A glutamate on one helix of this bacterial periplasmic binding protein domain-containing protein offers a nanobody three things: a charge, a backbone to hydrogen-bond with and a side chain to lean against. Nothing here has been made or tested, so all structures and binding outcomes are computed.

Target sequence: MHNSEKIHIIFGKPGNPFWQRMLEGFETHAVRLDFEVQGFFPDKGRDDAQLKLLIEAVESDADLIIVNPNTVNNLMPGLQYATKKNKLIIDLGGKVDEDEAKQKKSDIIPFAP

Starting nanobody: QVQLVESGGGLVRTGGSLRLSCAASGSISDDDIIKWYRQAPGLQREWIATISFSGYTRYASSVEGRFTGSRENEETVYLYLNNLEPEDTAVYYCEVTVLANLRDYWGQGTQVTVSS

Computed backbone of the complex, before any changes:
């Protein structure tokens, strides 16, 4: 019996190649590992839109939520809510990840579950 | 402080329909979470639906396809109960979680009774 695990990815800045490579990595392994992966992009990249997507993911049947917060604080209420609801969150960092991707490209880019 | 009042419950035969409403007073933002629960006698309160201002909805499997939630405006949410069965008999509650402080606010509930 296969029970698909559901992964929701809440993106930050549109057009960042790191996120596209990460999504491709998840999609490559999704069928083999029986995962369902959905990517969500905040309207115009806004901080409040990203928070809304996070809350909706916490309220969904997602088993794992992956986020890259736009700022250090913009998702904090949603992350606290996720903890209250016992949802598993992987925080891939924010602005530092972009700079780290340029310097430590192999260690960050293939970051998957 | 948020106060919630549910209404629309009543007695209905199996196969019947009802519309429940949840009216809020006080401040509610687009980020706050609105849910419906029900509690049958002797059982724990059961989540049945989540409604957001943006129209996002999710339902427990026990009611999916029969119950539909919608938001009328910023202070009123509906729950349409269709094809009711005796096991749907319960007190139905709406809940708002205010995201800013994670506090939950509950209404007093409305009784739904489904007869054979």

Numbering runs sequentially along each chain, with no antibody scheme. That glutamate, Glu59, shares its helix with the target's Leu51, Lys52, Ile55 and Glu56, followed by Ser60 and Asp61 in a loop. A second helix supplies Pro77, Gln80, Tyr81, Lys84 and Lys85. Every substitution is in the nanobody, and each variant is built on and compared with the baseline, the best design so far.

## Positions 54, 58 and 104

What is the predicted binding outcome of Ser54Ala, Arg58Gly and Asp104Glu? A reduction, with no reliable placement on the target. In CDR2, the substitutions remove the groups that hydrogen-bond to target Glu56 and the Glu59 backbone. In CDR3, they lengthen the acid paired with target Lys84. Any could be responsible.

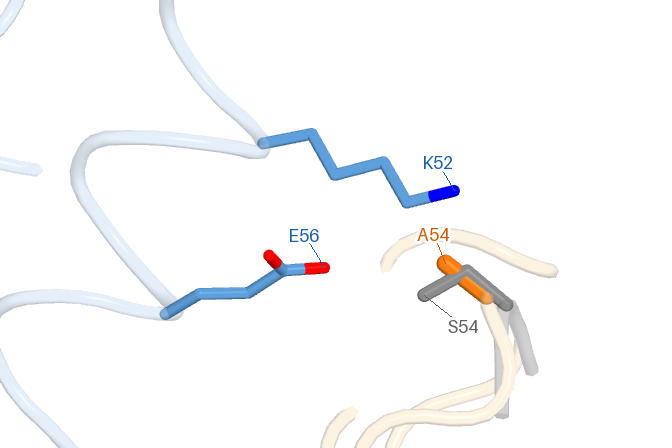
Ser54Ala, overlaid on the baseline pose, near target Lys52 and Glu56, with the old side chain gray, the new orange and target residues blue. Dashes in these pictures mark polar contacts in a single prediction; some don't hold up in repeat predictions, and the text doesn't count them.

## Positions 54 and 99

Is Ser54Asp with Leu99Ile a predicted gain or loss for binding? Seemingly a loss, and the pose is uncertain. Aspartate may repel target Glu56, which serine hydrogen-bonded. Isoleucine reshapes a CDR3 side chain that rested against target Leu51, Ile55, Pro77 and Tyr81.

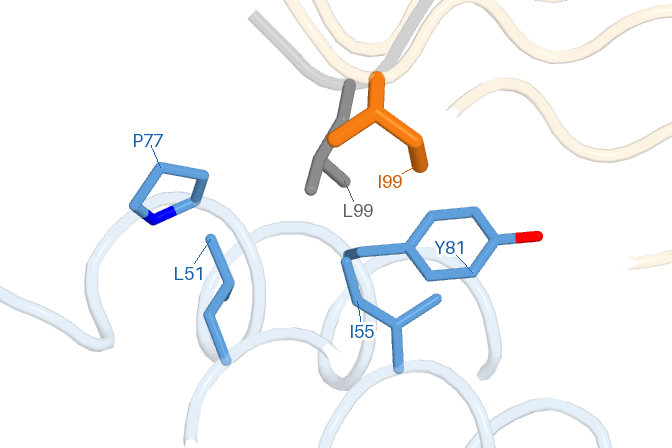
Leu99Ile beside target Leu51, Ile55, Pro77 and Tyr81.

## Positions 35 and 56

Would Lys35Val with Tyr56Phe disrupt binding? Yes, the prediction worsens and gives no dependable pose. Valine cannot replace CDR1 Lys35's salt bridge to target Glu59 or its hydrogen bond to Tyr81. That seems costlier than removing a hydroxyl from the ring lying against target Glu56 and Glu59.

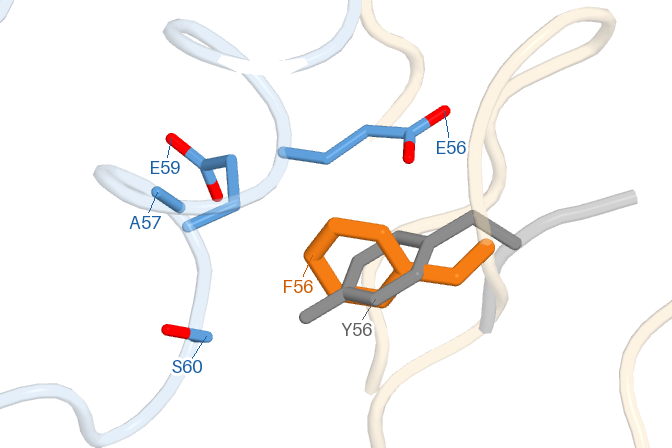
Tyr56Phe, overlaid on the baseline pose, with target Glu56, Ala57, Glu59 and Ser60.

## Positions 31, 56 and 104

Can Asp31Glu, Tyr56Ser and Asp104Phe out-bind the baseline? No, the variant is predicted to fall short, its placement unresolved. Asp31 only grazed target Leu51, so losing the ring at 56 or the charge facing target Lys84 probably matters more.

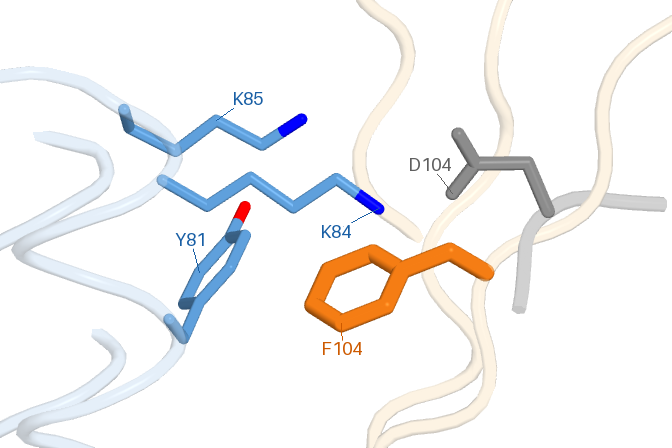
Asp104Phe near target Tyr81, Lys84 and Lys85.

## Positions 50 and 102

How does Thr50Tyr with Leu102Ser stack up on predicted binding? Behind the baseline, without a trustworthy pose. Tyrosine may crowd target Glu59, which the small threonine touched and hydrogen-bonded. Serine offers little of leucine's nonpolar cover for target Gln80 and Tyr81.

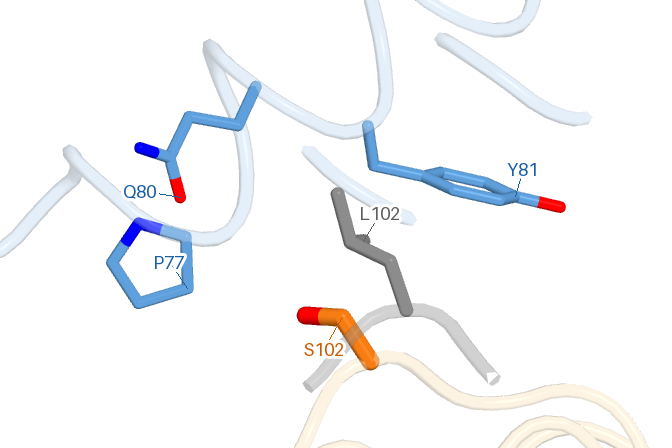
Leu102Ser, overlaid on the baseline pose, with target Pro77, Gln80 and Tyr81.

## Positions 54 and 56

What do Ser54His and Tyr56Asp do to predicted binding? They reduce it and leave the pose unsettled. Histidine replaces the small hydrogen-bond partner of target Glu56, while aspartate puts a probably unwelcome negative charge where a ring covered target Glu56 and Glu59.

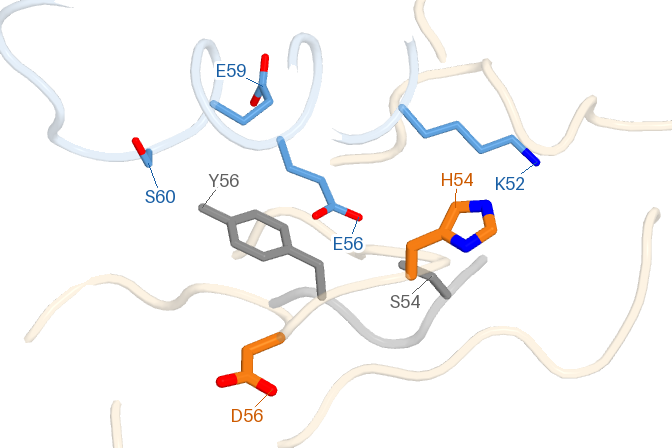
Ser54His and Tyr56Asp near target Lys52, Glu56, Glu59 and Ser60.

## Positions 33, 56 and 99

Would you call Ile33Val, Tyr56Phe and Leu99Ile a gain or a loss? Seemingly a gain in predicted binding, and all three carry forward. Val33 keeps target Glu59 but gives up Ile55 and Tyr81, Ile99 loses only Leu51, and Phe56 adds Ser60.

The nanobody's Asp30 and Asp31 now form salt bridges with target Lys52, and Asp31 touches Ile55, suggesting a resettled interface. Tyr56Phe and Leu99Ile each appeared in a weaker variant, where their partners may have done the harm.

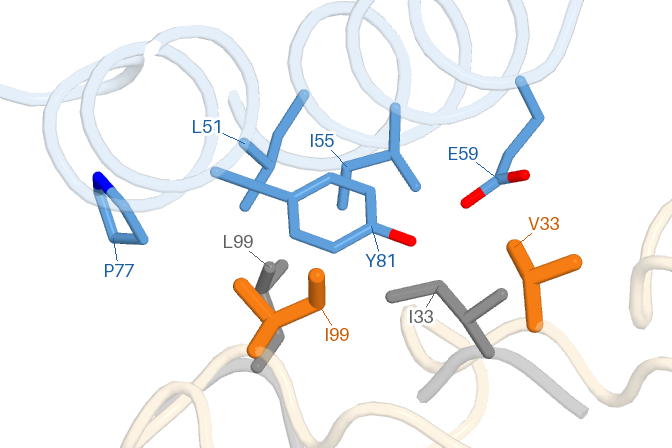
Leu99Ile and Ile33Val with target Leu51, Ile55, Glu59, Pro77 and Tyr81.

## Positions 52 and 53

Would Ser52Ile with Phe53Ser disrupt binding? No, the pair enhances predicted binding and joins the baseline. Ile52 trades a hydrogen bond to target Glu56 for packing across Ile55, Glu56 and Glu59, plausibly because glutamates have nonpolar stems. Ser53 hydrogen-bonds to target Lys52, whereas phenylalanine had no lasting contact. The gain comes although Asp31 loses its salt bridge and Ile55 contact, and Leu102 its packing against target Lys84.

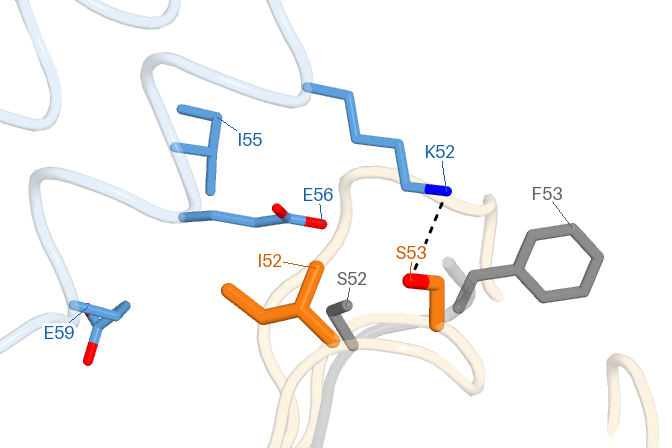
Ser52Ile and Phe53Ser against target Lys52, Ile55, Glu56 and Glu59.

## Positions 35 and 53

Can Lys35Arg with Ser53Leu out-bind the baseline? No, it is predicted to fall short. Arginine keeps the salt bridge to target Glu59, stays near the like-charged Lys85 and adds a hydrogen bond to Tyr81. Leucine forfeits the bond to target Lys52, the more visible cost.

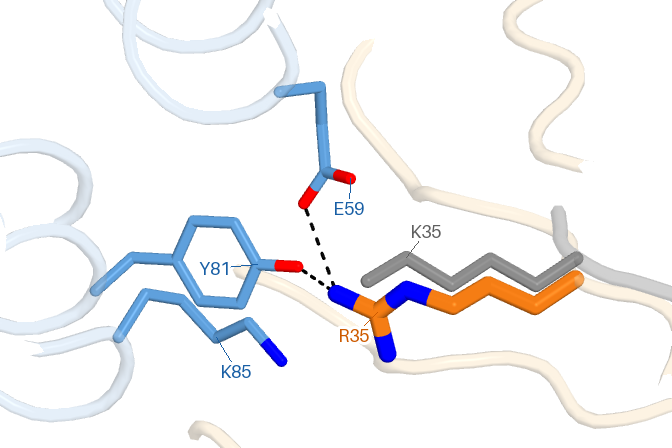
Lys35Arg with target Glu59, Tyr81 and Lys85.

## Positions 31 and 55

How does Asp31Ile with Gly55Asp compare on predicted binding? Roughly level, so the baseline stays. Asp31 only brushed the target, and neither new side chain holds a contact. Elsewhere, Asp32 gains target Ile55 and Ser53 bonds to Glu56, while Arg58 loses target Asp61 and Leu102 its backbone bond to Lys84.

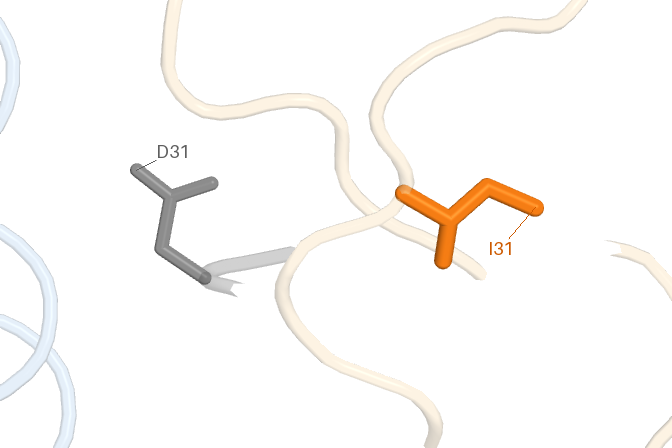
Asp31Ile, with the old binder overlaid on the new pose and no target residue near enough to draw.

## Positions 31 and 100

What is the predicted outcome of Asp31Ile with Ala100Glu? An improvement, and both are kept. This time Ile31 settles against target Leu51 and Lys52, a sensible home for a nonpolar group. Position 100 has no stable contact before or after, so the contacts do not explain why Ile31 engages only with this partner.

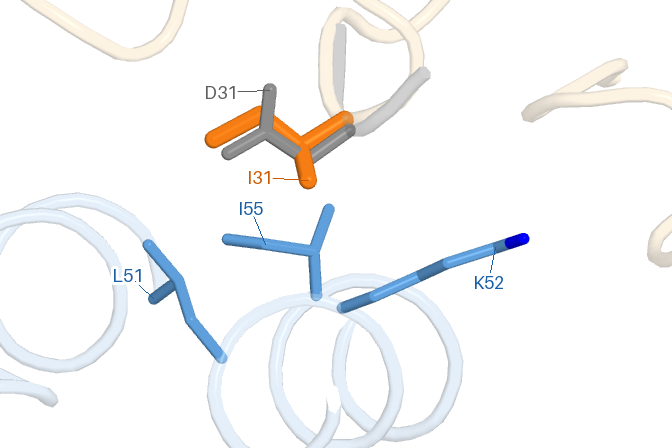
Asp31Ile near target Leu51, Lys52 and Ile55.

## Positions 33, 53 and 99

Are Val33Lys, Ser53Glu and Ile99Thr a predicted gain or loss? Seemingly a large loss, with no credible pose. Lysine brings charge where valine now touches target Glu59 and Tyr81, and threonine brings polarity to the patch of Ile55, Pro77 and Tyr81. Both may suit this surface poorly, though glutamate also replaces the serine bonded to target Lys52.

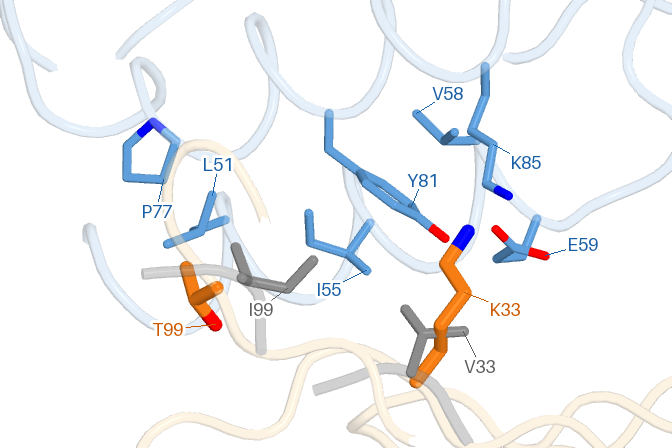
Val33Lys and Ile99Thr, overlaid on the baseline pose, among target Leu51, Ile55, Val58, Glu59, Pro77, Tyr81 and Lys85.

## Positions 31 and 50

Would Ile31Leu with Thr50Asp disrupt binding? Yes, severely, in the prediction. Leu31 keeps its target contacts and adds Ile55, so suspicion falls on Asp50, which replaces packing against target Glu59 with a like charge. Ser53 gains a bond to target Glu56, but Phe56 and Arg58 both lose Ser60.

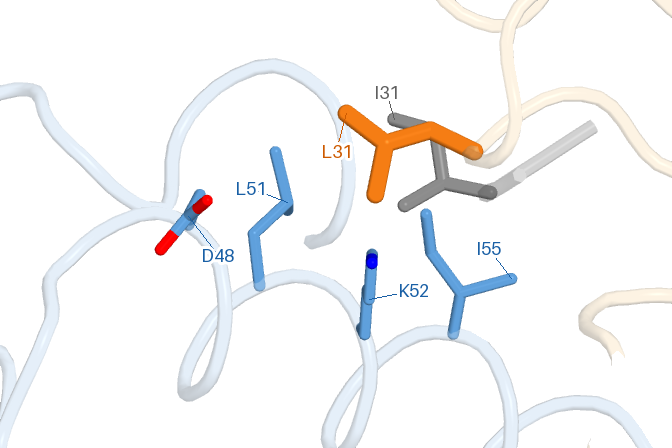
Ile31Leu beside target Asp48, Leu51, Lys52 and Ile55.

## Positions 53 and 56

Can Ser53Asp with Phe56Tyr out-bind the baseline? No, it is expected to bind less well. Asp53 turns the hydrogen bond with target Lys52 into a salt bridge, and Ser54 bonds to Glu56. However, Tyr56 loses target Glu59 and Ser60, and Ile31 loses Leu51 and Lys52. The lost packing apparently outweighs the polar gains.

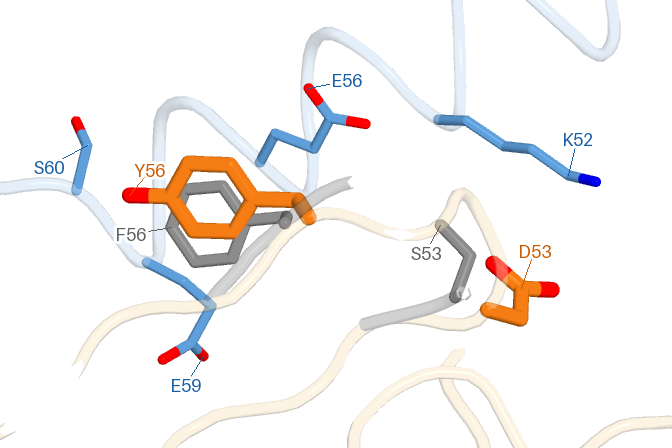
Phe56Tyr and Ser53Asp with target Lys52, Glu56, Glu59 and Ser60.

## Positions 31 and 56

How does Ile31Phe with Phe56Tyr stack up? Behind the baseline on predicted binding. Phe31 fails to hold target Leu51 and Lys52, and Tyr56 again touches only Glu56, to which Ser54 again bonds. The repetition suggests that the added hydroxyl shifts the ring in this baseline.

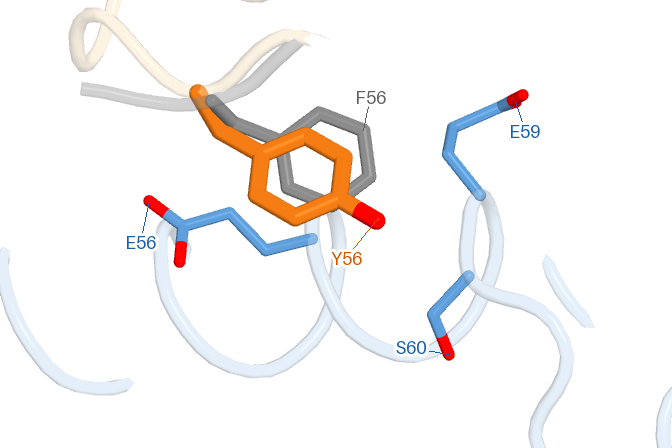
Phe56Tyr near target Glu56, Glu59 and Ser60.

## Positions 30, 52 and 104

What follows for predicted binding from Asp30Tyr, Ile52Thr and Asp104Pro? A large reduction. Tyr30 touches and hydrogen-bonds to target Lys52, which aspartate only skimmed, and Asp32 and Ser54 gain contacts. Probably more important, Thr52 loses target Ile55 and Glu56, proline abandons the Lys84 salt bridge, and Ile31 slips off Leu51 and Lys52.

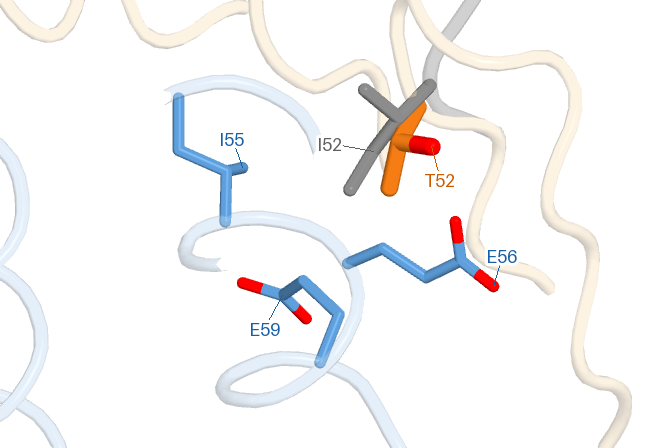
Ile52Thr against target Ile55, Glu56 and Glu59.

## Positions 30 and 35

Is Asp30Ser with Lys35Tyr a gain or a loss, in your view? Seemingly a large loss of predicted binding, with the placement in doubt. Asp30 has little hold on target Lys52, so the likelier cause is removing the positive charge paired with target Glu59, as valine also did.

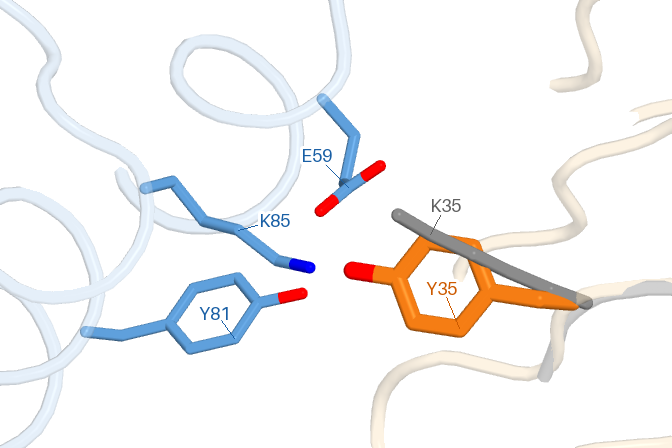
Lys35Tyr, overlaid on the baseline pose, with target Glu59, Tyr81 and Lys85.

## Positions 52 and 56

Would Ile52Asn with Phe56Ser disrupt binding? Yes, the predicted drop is large. Asn52 loses target Ile55 and Glu59, and Ser56 exchanges the ring's broad contact for a hydrogen bond to Glu56. Even with Ser54 bonding there too, polar contacts seem a poor replacement for nonpolar cover.

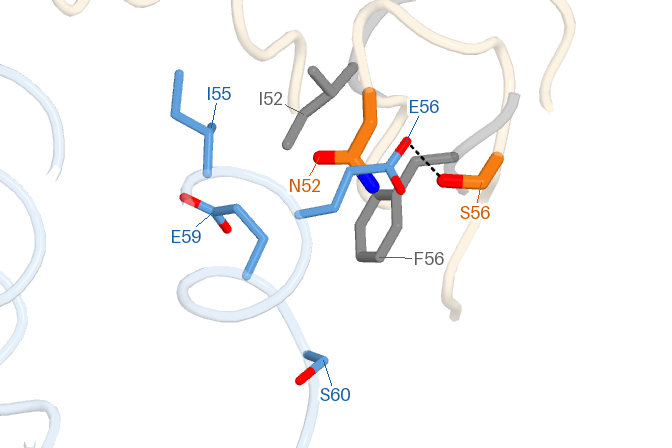
Ile52Asn and Phe56Ser with target Ile55, Glu56, Glu59 and Ser60.

## Positions 58 and 99

Can Arg58Lys with Ile99Trp out-bind the baseline? No, it is predicted to fall far short. Lysine keeps the bond to the backbone of target Glu59 but loses Ser60. Tryptophan keeps target Pro77 and reaches Leu51 but leaves Ile55 and Tyr81, perhaps being too bulky to sit between the helices.

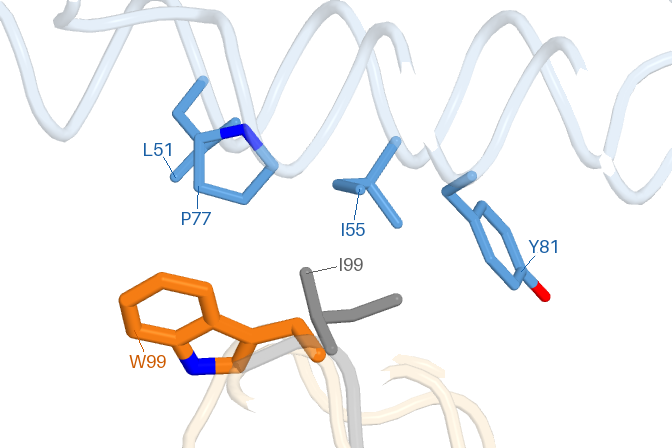
Ile99Trp among target Leu51, Ile55, Pro77 and Tyr81.

## What the predictions favor

The best design carries Asp31Ile, Ile33Val, Ser52Ile, Phe53Ser, Tyr56Phe, Leu99Ile and Ala100Glu. Its predicted binding is far better than the start's, and its interface is modelled with moderate confidence.

Final nanobody: QVQLVESGGGLVRTGGSLRLSCAASGSISDIDVIKWYRQAPGLQREWIATIISSGFTRYASSVEGRFTGSRENEETVYLYLNNLEPEDTAVYYCEVTVIENLRDYWGQGTQVTVSS

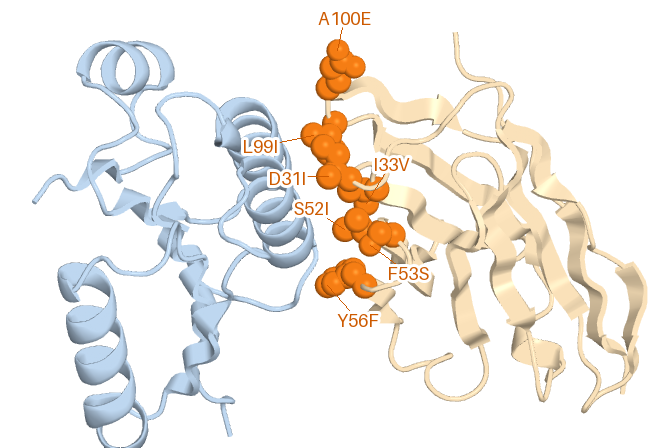
The final complex, with the target pale blue, the nanobody pale orange and side chains that differ from the start as orange spheres.

Because substitutions always came in groups, preferences at single positions are inferences. The predictions favor surrounding target Glu59 with a positive Lys35, an Arg58 bonded to its backbone, small neutral side chains at 33 and 50, and nonpolar Ile52 and Phe56. They favor medium-sized aliphatic residues at 31 for target Leu51 and Lys52, at 99 for Ile55, Pro77 and Tyr81, and at 102 for Gln80 and Tyr81, where Thr97 also touches the ring. Ser53 and Asp104 supply polar partners for target Lys52 and Lys84.

They argue against acids beside the target's glutamates, removing the charge at 35 or 104, bulky rings at 31, 50 or 99, and trading packing at 52 and 56 for hydrogen bonds.